# Questions and answers on a designed binder for LptA

## The starting design

Q: What is the target, and how does the starting design sit on it?

A: The target is the lipopolysaccharide export protein LptA from Rhodobacterales, part of the machinery that carries lipopolysaccharide to the outer membrane. Every structure and every outcome below comes from computation; no assay has tested any of these designs.

Target sequence: MKSLRLAMIFVAFGFSVAAQSTVSFGGLDRDSSQPIEIVSDQLEVDQNTGNALFTGNVVATQGDITLTGNSVQVYYTQGDGSRIDEVHATGNVTLVTPTEAAEAQTAVYDVDAGSIVMTDDVLVTQGQSAIAGSRLTVDLETGQGRMEGRVRSVIQTDTQ

Starting binder sequence: GVTIELEYEDEDGEKEVEKLEIRNEEEMEEAMRKYQGKYPIVKKPRIRILPNPDDEDDFGKILYYAIAAAAAIVLALRKKKKQ

Predicted structure:
Amino acid sequence: MKSLRLAMIFVAFGFSVAAQSTVSFGGLDRDSSQPIEIVSDQLEVDQNTGNALFTGNVVATQGDITLTGNSVQVYYTQGDGSRIDEVHATGNVTLVTPTEAAEAQTAVYDVDAGSIVMTDDVLVTQGQSAIAGSRLTVDLETGQGRMEGRVRSVIQTDTQ
Amino acid sequence: GVTIELEYEDEDGEKEVEKLEIRNEEEMEEAMRKYQGKYPIVKKPRIRILPNPDDEDDFGKILYYAIAAAAAIVLALRKKKKQ
Repeated sequence: MKSLRLAMIFVAFGFSVAAQSTVSFGGLDRDSSQPIEIVSDQLEVDQNTGNALFTGNVVATQGDITLTGNSVQVYYTQGDGSRIDEVHATGNVTLVTPTEAAEAQTAVYDVDAGSIVMTDDVLVTQGQSAIAGSRLTVDLETGQGRMEGRVRSVIQTDTQ
Repeated sequence: GVTIELEYEDEDGEKEVEKLEIRNEEEMEEAMRKYQGKYPIVKKPRIRILPNPDDEDDFGKILYYAIAAAAAIVLALRKKKKQ
């Protein structure tokens, strides 16, 4: 009596739960030679540390990649040879590429690790699919993302 | 180096546009050392950063030059206006 439709529905639900951790960010593999643009309401730079703070409607772009947030703090590594250690975006953070959109309350770019960690009310959408969780880690070299923490997903299937 | 284009709103509410080429880290550090002072708050910044094609593909370094150059432009403009 049970049809393949029931099994297909159950598989789609179970598959969504089983796929809780992996997201591919194909749009993050963009050309780093593209101009970078940063716009905000204010910029303040601490001369003693070199740390920079952008506040108010912050928008940063490079190519087709756009980051937005209420605040972006840039931290430098102390000592010999200046370099950026971390970039912290906070407050309604979005990261948009041609193929993905990610939202969270916080994003931390760790320059040495080559990774972005988004936390707190994380939502990633790709096409008609969505994955939500509490922590997303994206490896910038591979574009591979991993979602953790009460992961929930909706995978749109084209069935009838 | 990098080419930095900075647009911002000065203390009189007028739009200012500045362009700066930074050839190496030593030029940046020398300028910042010479013009030490308290940082201003820059209103409505728009910073455009044009990466040098021969960079080592180190995104953290490109981003460092971008932010450091923006800071140096702000410091230089503050010193010039104060005089």

The binder is a small protein that meets the target with two strands and a helix. Its strand 4 pairs with the target's strand at I36 and I38, through the backbones of I49 and I47. Its strand 3 and the loop after it pair with the target at L43, D41 and S40, through V42, K44 and P45. Two salt bridges flank this pairing, from the binder's K44 to D41 and from its R46 to E37. Helix 2 covers a largely nonpolar patch: F59 meets I36 and Y109, L63 meets I84, I67 meets F54 and V74, and Y64 lies against Y76, S82, R83 and I84.

Each step below applies one or two changes to the reference, meaning the best design so far. A design predicted to bind better becomes the new reference.

## R48->Q + L75->K

Q: R48, on the binder's strand 4, lies against the target's E37, while L75, on helix 2, just reaches Q47. Does R48->Q + L75->K make this binder a weaker binder of the target?

A: Yes, weaker, by prediction, so the reference stays as it is. Neither new side chain is placed with confidence. Glutamine has no charge to offer E37, which may contribute, but the step cannot separate the two changes.

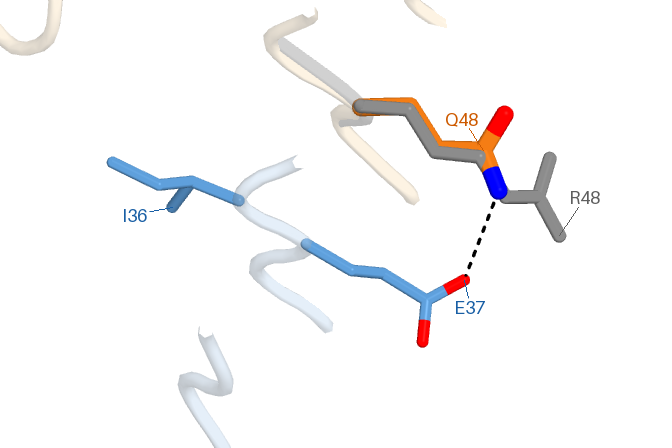
Close-up of R48->Q, with the old side chain in gray, the new one in orange and the target's I36 and E37 in blue. In every panel, a dashed line is a polar contact in that particular model; the description keeps to bonds found in a majority of the models.

## Y35->F

Q: Y35, on the binder's helix 1, makes only slight contact with the target's Q47. Comment on whether Y35->F favours or disfavours binding to the target.

A: It does neither; predicted binding is about the same, and the reference is kept. F35 has no lasting contact with the target. Since Y35 had little contact to lose, the flat result is unsurprising.

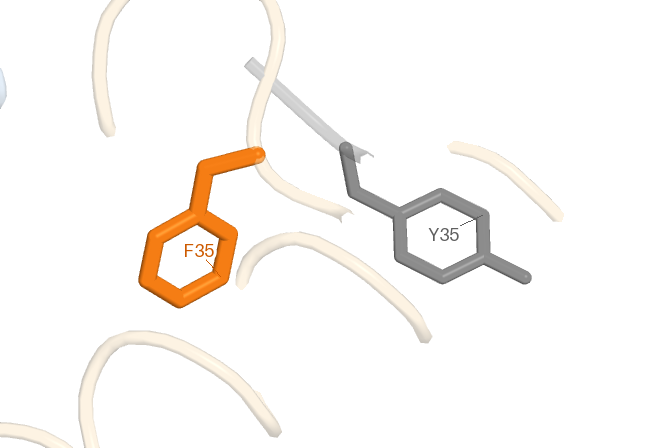
Close-up of Y35->F, where no target residue is close enough to be drawn.

## I47->Y + R48->M

Q: I47, on strand 4, pairs with the target's I38 through its backbone and rests its side chain against F54. Its neighbour R48 lies against E37. Relative to the reference, would I47->Y + R48->M be expected to raise or lower binding to the target?

A: Lower it, most likely, so neither change is carried forward. The model is unsure where both new side chains go. Tyrosine is bulkier and more polar than isoleucine, which may suit the spot by F54 less well, though R48->M may share the blame.

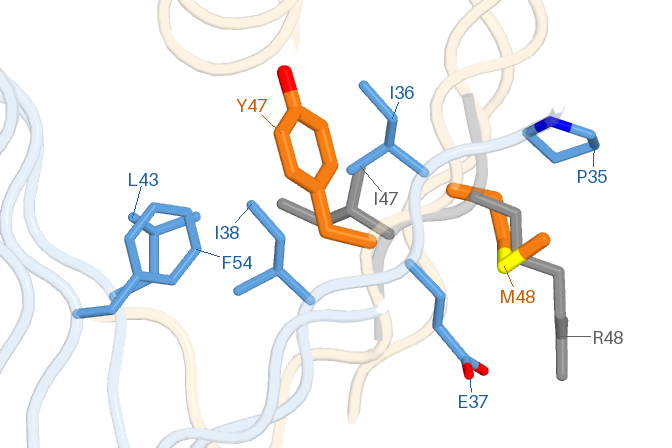
Close-up of I47->Y + R48->M, with the target's P35, I36, E37, I38, L43 and F54.

## K44->F + R46->M

Q: K44, in the loop between the binder's strands 3 and 4, forms a salt bridge and a backbone pairing with the target's D41. R46 forms a salt bridge with E37 and also touches V39. Does K44->F + R46->M make this binder a weaker binder of the target?

A: Yes, far weaker in the prediction, and the reference stands. Neither replacement is confidently positioned. Both changes remove a positive charge that faces an acidic target residue, a likely reason for the large drop, though the share of each is unknown.

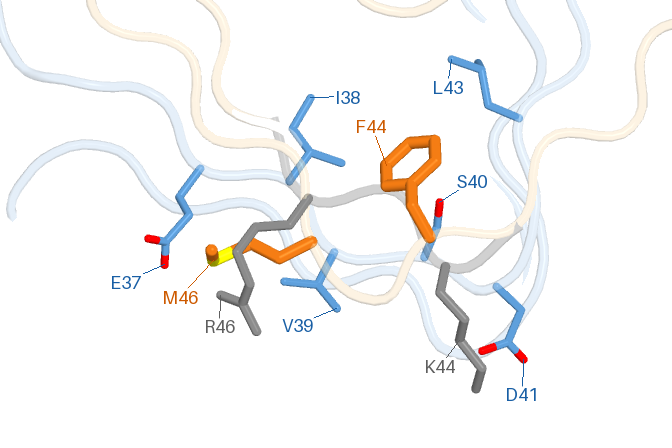
Close-up of K44->F + R46->M, with the target's E37, I38, V39, S40, D41 and L43.

## Y39->V + R48->N

Q: Y39, on strand 3, lies against the target's V45, D46 and Q47, and its side chain hydrogen-bonds to the backbone of D46. R48 again sits by E37. Comment on whether Y39->V + R48->N favours or disfavours binding to the target.

A: It disfavours binding, according to the model, and the reference is unchanged. V39 still meets V45 and Q47 but loses D46, and N48 only grazes I36 and E37. The smaller valine covers less of the target and has no hydroxyl for the hydrogen bond, a plausible part of the loss.

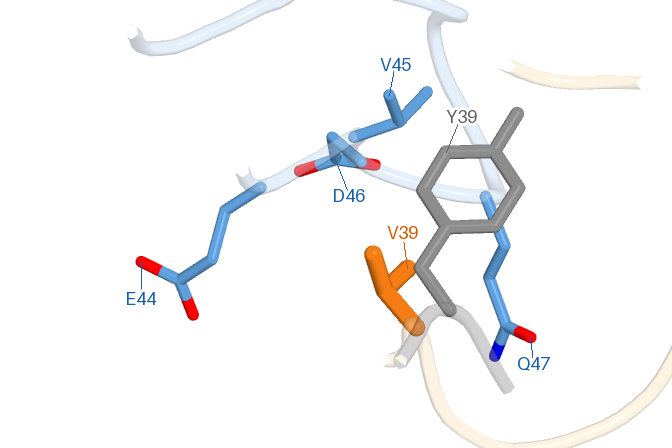
Close-up of Y39->V, with the target's E44, V45, D46 and Q47.

## P40->V

Q: P40, on strand 3, has only light contact with the target's L43 and E44. Relative to the reference, would P40->V be expected to raise or lower binding to the target?

A: Raise it, most likely, and V40 is carried forward. V40 now pairs backbone to backbone with V45, and nearby K38 gains the same kind of pairing with Q47. Y39 loses its contact with V45 but gains a hydrogen bond to E44. Proline is a poor strand former and valine a good one, which probably explains the gain, as this is the only change.

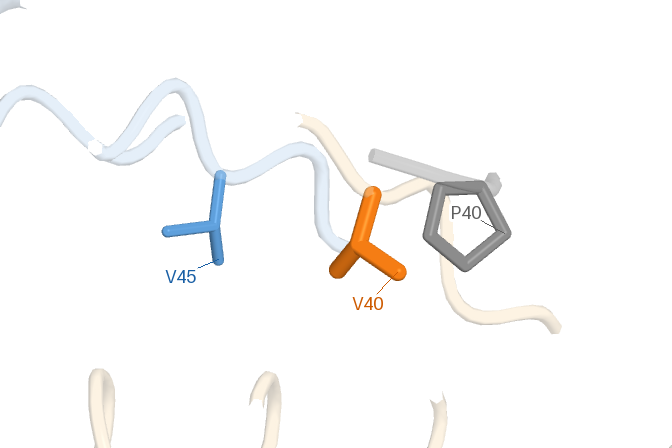
Close-up of P40->V, with the target's V45.

## M32->R + Y35->L

Q: Both positions are on the binder's helix 1. M32 has no steady contact with the target, and Y35 only brushes Q47. Does M32->R + Y35->L make this binder a weaker binder of the target?

A: No, a stronger one is predicted, and both changes join the reference. Yet R32 still has no steady contact, and L35 touches V45 and Q47 only lightly. The contacts do not explain the gain, nor say which change brings it.

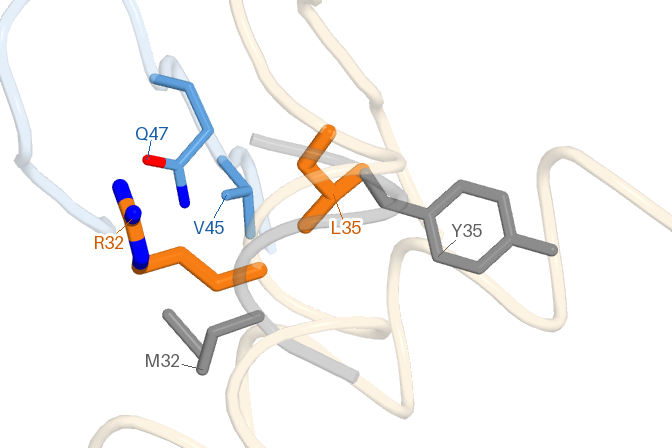
Close-up of M32->R + Y35->L, with the target's V45 and Q47.

## K19->R + V42->A

Q: K19, on strand 2, has no steady contact with the target, while V42, on strand 3, pairs with L43 through its backbone. Comment on whether K19->R + V42->A favours or disfavours binding to the target.

A: It disfavours binding, as predicted, and the reference holds. A42 keeps the pairing with L43, and R19 touches nothing steadily, but G60 on helix 2 loses its backbone pairing with I84. Alanine is smaller and less suited to strands than valine, which may matter here.

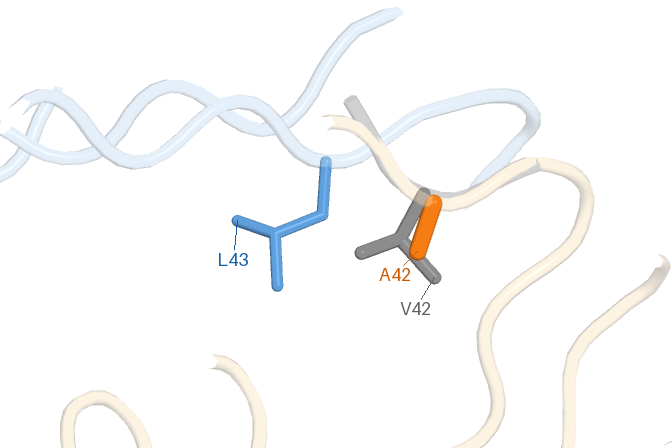
Close-up of V42->A, with the target's L43.

## K44->N + I67->W

Q: K44 holds D41 by a salt bridge and a backbone pairing, and I67, on helix 2, rests against the target's F54. Relative to the reference, would K44->N + I67->W be expected to raise or lower binding to the target?

A: Lower it, most likely, and by a large margin; the reference remains. N44 keeps the backbone pairing but not the salt bridge, since asparagine is uncharged. W67 reaches A52, F54 and Y76, yet G60 loses its pairing with I84 and Y64 loses R83. The lost charge is one likely cause, and the bulk of tryptophan may be another.

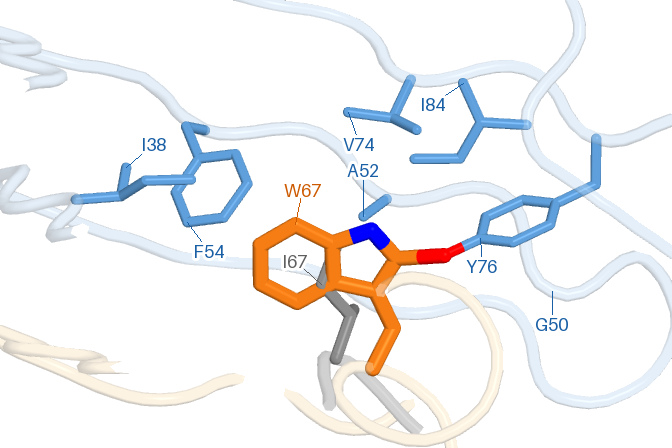
Close-up of I67->W, with the target's I38, G50, A52, F54, V74, Y76 and I84.

## V40->L + I67->D

Q: V40 pairs with the target's V45 through its backbone, and I67 rests against F54. Does V40->L + I67->D make this binder a weaker binder of the target?

A: Yes, far weaker by prediction, and neither change is kept. L40 preserves the pairing with V45. D67 leaves F54 for A52 and Y76, adding a hydrogen bond to Y76. Placing a charged side chain in a mostly nonpolar patch is a probable cost, though V40->L is not tested alone.

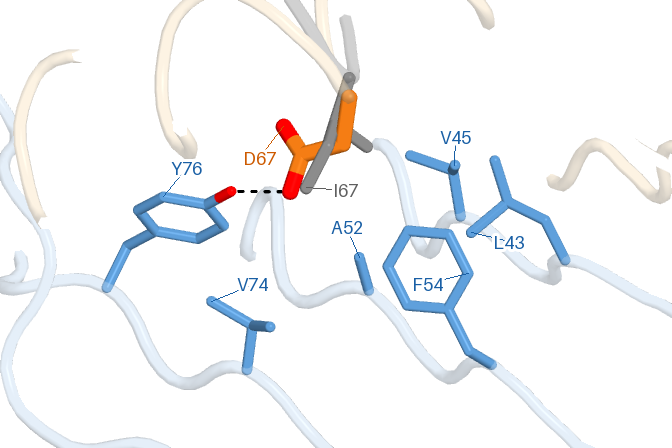
Close-up of I67->D, with the target's L43, V45, A52, F54, V74 and Y76.

## I47->T + D58->H

Q: I47 pairs with I38 and covers F54, while D58, in the loop before helix 2, lightly touches the target's R83. Comment on whether I47->T + D58->H favours or disfavours binding to the target.

A: It disfavours binding strongly in the model, so the reference stays. Neither new side chain has a trustworthy position. Threonine is smaller and more polar than isoleucine, so it probably covers F54 less well; the effect of D58->H cannot be separated.

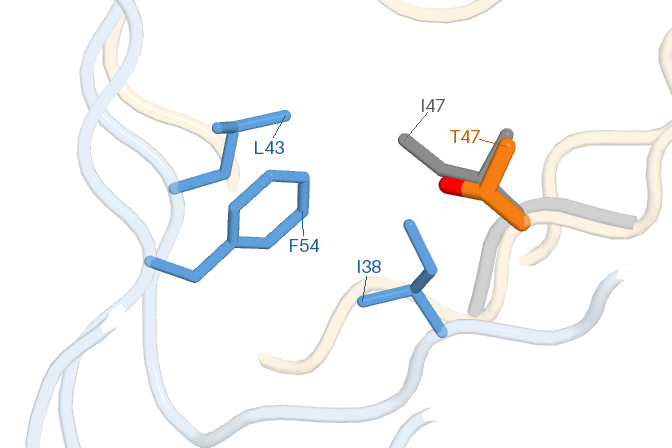
Close-up of I47->T, with the target's I38, L43 and F54.

## V42->G + Y64->H

Q: V42 pairs with L43, and Y64, on helix 2, lies against Y76, S82, R83 and I84. Relative to the reference, would V42->G + Y64->H be expected to raise or lower binding to the target?

A: Lower it, most likely, and sharply; the reference is retained. H64 hydrogen-bonds to Y76 and to the backbone of S82, but no longer touches R83. G42 loses the pairing with L43 and only skims D41. Nearby, the pairing with Q47 passes from K38 to G37, and K38 forms a salt bridge with E44 as Y39 loses that residue. Glycine's flexibility may loosen the strand, but the two changes are not separated.

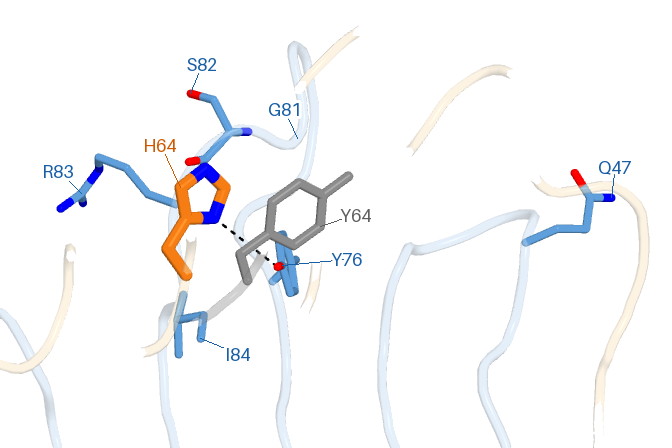
Close-up of Y64->H, with the target's Q47, Y76, G81, S82, R83 and I84.

## P45->V + G60->A

Q: P45, in the loop before strand 4, pairs with the target's S40 and touches Q42 and L43. G60, on helix 2, pairs with I84 through its backbone. Does P45->V + G60->A make this binder a weaker binder of the target?

A: No, binding is predicted to be about unchanged, and the reference stays. V45 keeps the pairing with S40 and touches S40, L43 and F54. A60 gives up its pairing but rests against I84 and V111. The new nonpolar contacts may offset the lost one.

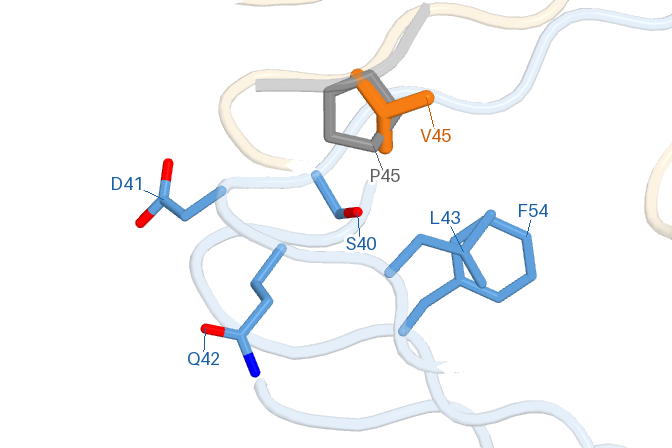
Close-up of P45->V, with the target's S40, D41, Q42, L43 and F54.

## Y39->W

Q: In the reference, Y39 hydrogen-bonds to E44 and lies against E44 and D46. Comment on whether Y39->W favours or disfavours binding to the target.

A: It disfavours binding, the model suggests, and Y39 remains. W39 keeps both contacts with E44 and adds a backbone hydrogen bond to Q47, but loses D46. With no other change involved, tryptophan's extra bulk is a possible reason.

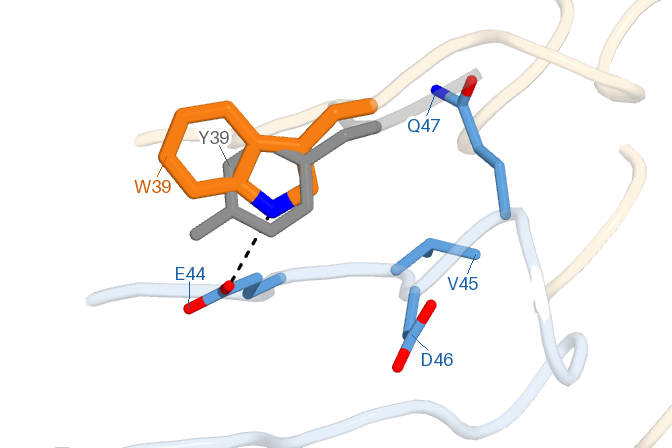
Close-up of Y39->W, with the target's E44, V45, D46 and Q47.

## K38->D

Q: K38, in the loop before strand 3, pairs with the target's Q47 through its backbone. Relative to the reference, would K38->D be expected to raise or lower binding to the target?

A: Lower it, most likely, and K38 is kept. D38 hardly reaches Q47 and the pairing is gone. Y39 also loses its hydrogen bond to E44, G60 its pairing with I84, and Y64 its contact with R83. A negative charge near the target's acidic E44 and D46 is probably unwelcome.

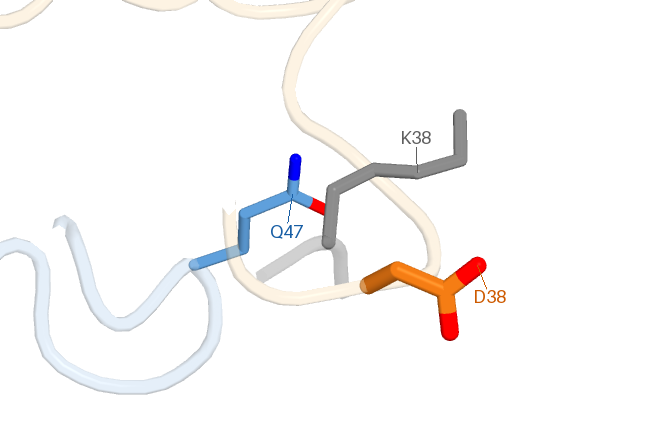
Close-up of K38->D, with the target's Q47.

## Y39->F + A68->Y

Q: Y39 hydrogen-bonds to E44 and lies against E44 and D46, while A68, on helix 2, has no steady contact with the target. Does Y39->F + A68->Y make this binder a weaker binder of the target?

A: No, a stronger one is expected, and both changes enter the reference. F39 still covers E44 and D46 without the hydrogen bond. Y68 lies against V45 and G50, and its side chain hydrogen-bonds to the backbone of G50. F59 also gains V111, and K61 the backbone of S82. The new contacts of the large aromatic Y68 likely help, but F39's share is unknown.

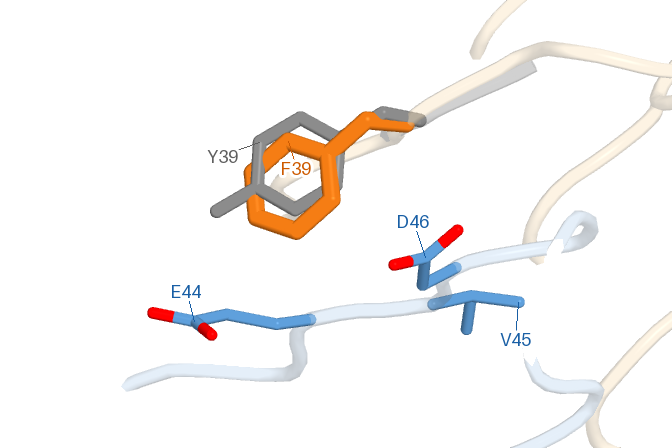
Close-up of Y39->F, with the target's E44, V45 and D46.

## V42->A + P45->V

Q: V42 pairs with L43, and P45 pairs with S40 and touches Q42 and L43. Comment on whether V42->A + P45->V favours or disfavours binding to the target.

A: It disfavours binding, by prediction, and the reference is untouched. Both backbone pairings survive, though V45 no longer meets Q42. P45->V sits in an earlier step with unchanged binding, so suspicion falls on the smaller alanine, without proof.

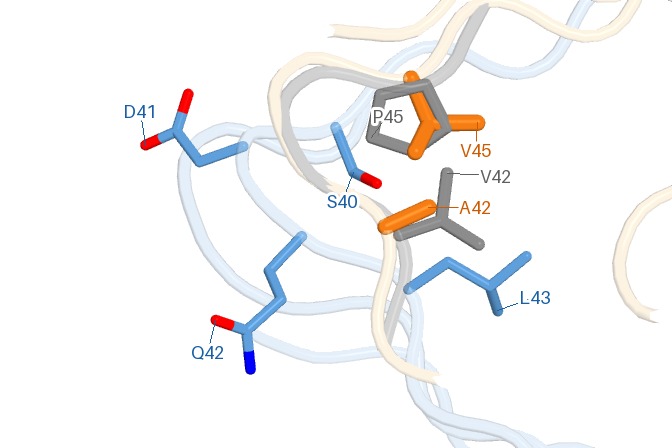
Close-up of V42->A + P45->V, with the target's S40, D41, Q42 and L43.

## The final design

Q: Which design is the overall best?

A: It is the reference after Y39->F + A68->Y, carrying M32->R, Y35->L, Y39->F, P40->V and A68->Y. It is predicted to bind far better than the starting design, with a confidently modelled interface.

Final binder sequence: GVTIELEYEDEDGEKEVEKLEIRNEEEMEEARRKLQGKFVIVKKPRIRILPNPDDEDDFGKILYYAIYAAAAIVLALRKKKKQ

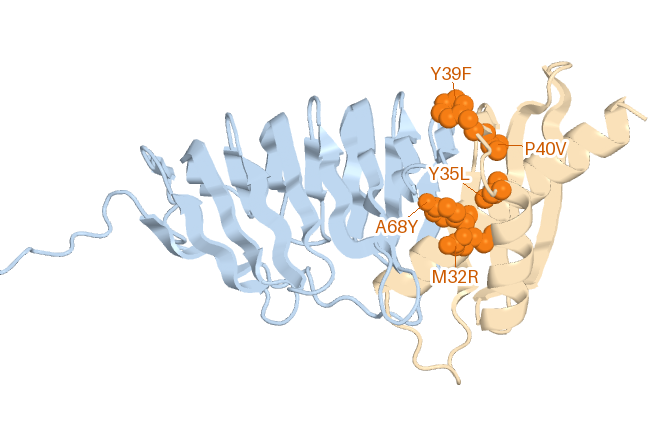
The whole final complex, with the target in pale blue, the binder in pale orange and the side chains that differ from the start as orange spheres.

## What this target wants from a binder

Q: Which positions carry the interface, and what does each need?

A: The predictions favor strands that pair cleanly with the target's. Position 40 wants a strand former such as valine rather than proline, the clearest lesson because that change stands alone. Valine also looks best at 42, where alanine and glycine appear only in weaker designs, and isoleucine at 47, where tyrosine and threonine do too; none of these is tested alone.

The target's acidic residues favor positive partners: K44 for D41 and R46 for E37. R48 also seems worth keeping, since all its replacements fall in weaker designs, always beside another change. At 38, aspartate alone is predicted to hurt.

Position 39 suits a mid-sized aromatic: tryptophan alone is unfavorable, and phenylalanine belongs to an improved pair. On helix 2, I67 and Y64 are best left in place, and a tyrosine at 68 looks useful.

Q: What is best avoided, and where is there freedom?

A: Avoid acidic side chains near E44 and D46, charge in the patch around F54, and the loss of the lysine or arginine that meets D41 or E37. Position 35 is more tolerant, and 45 may be too.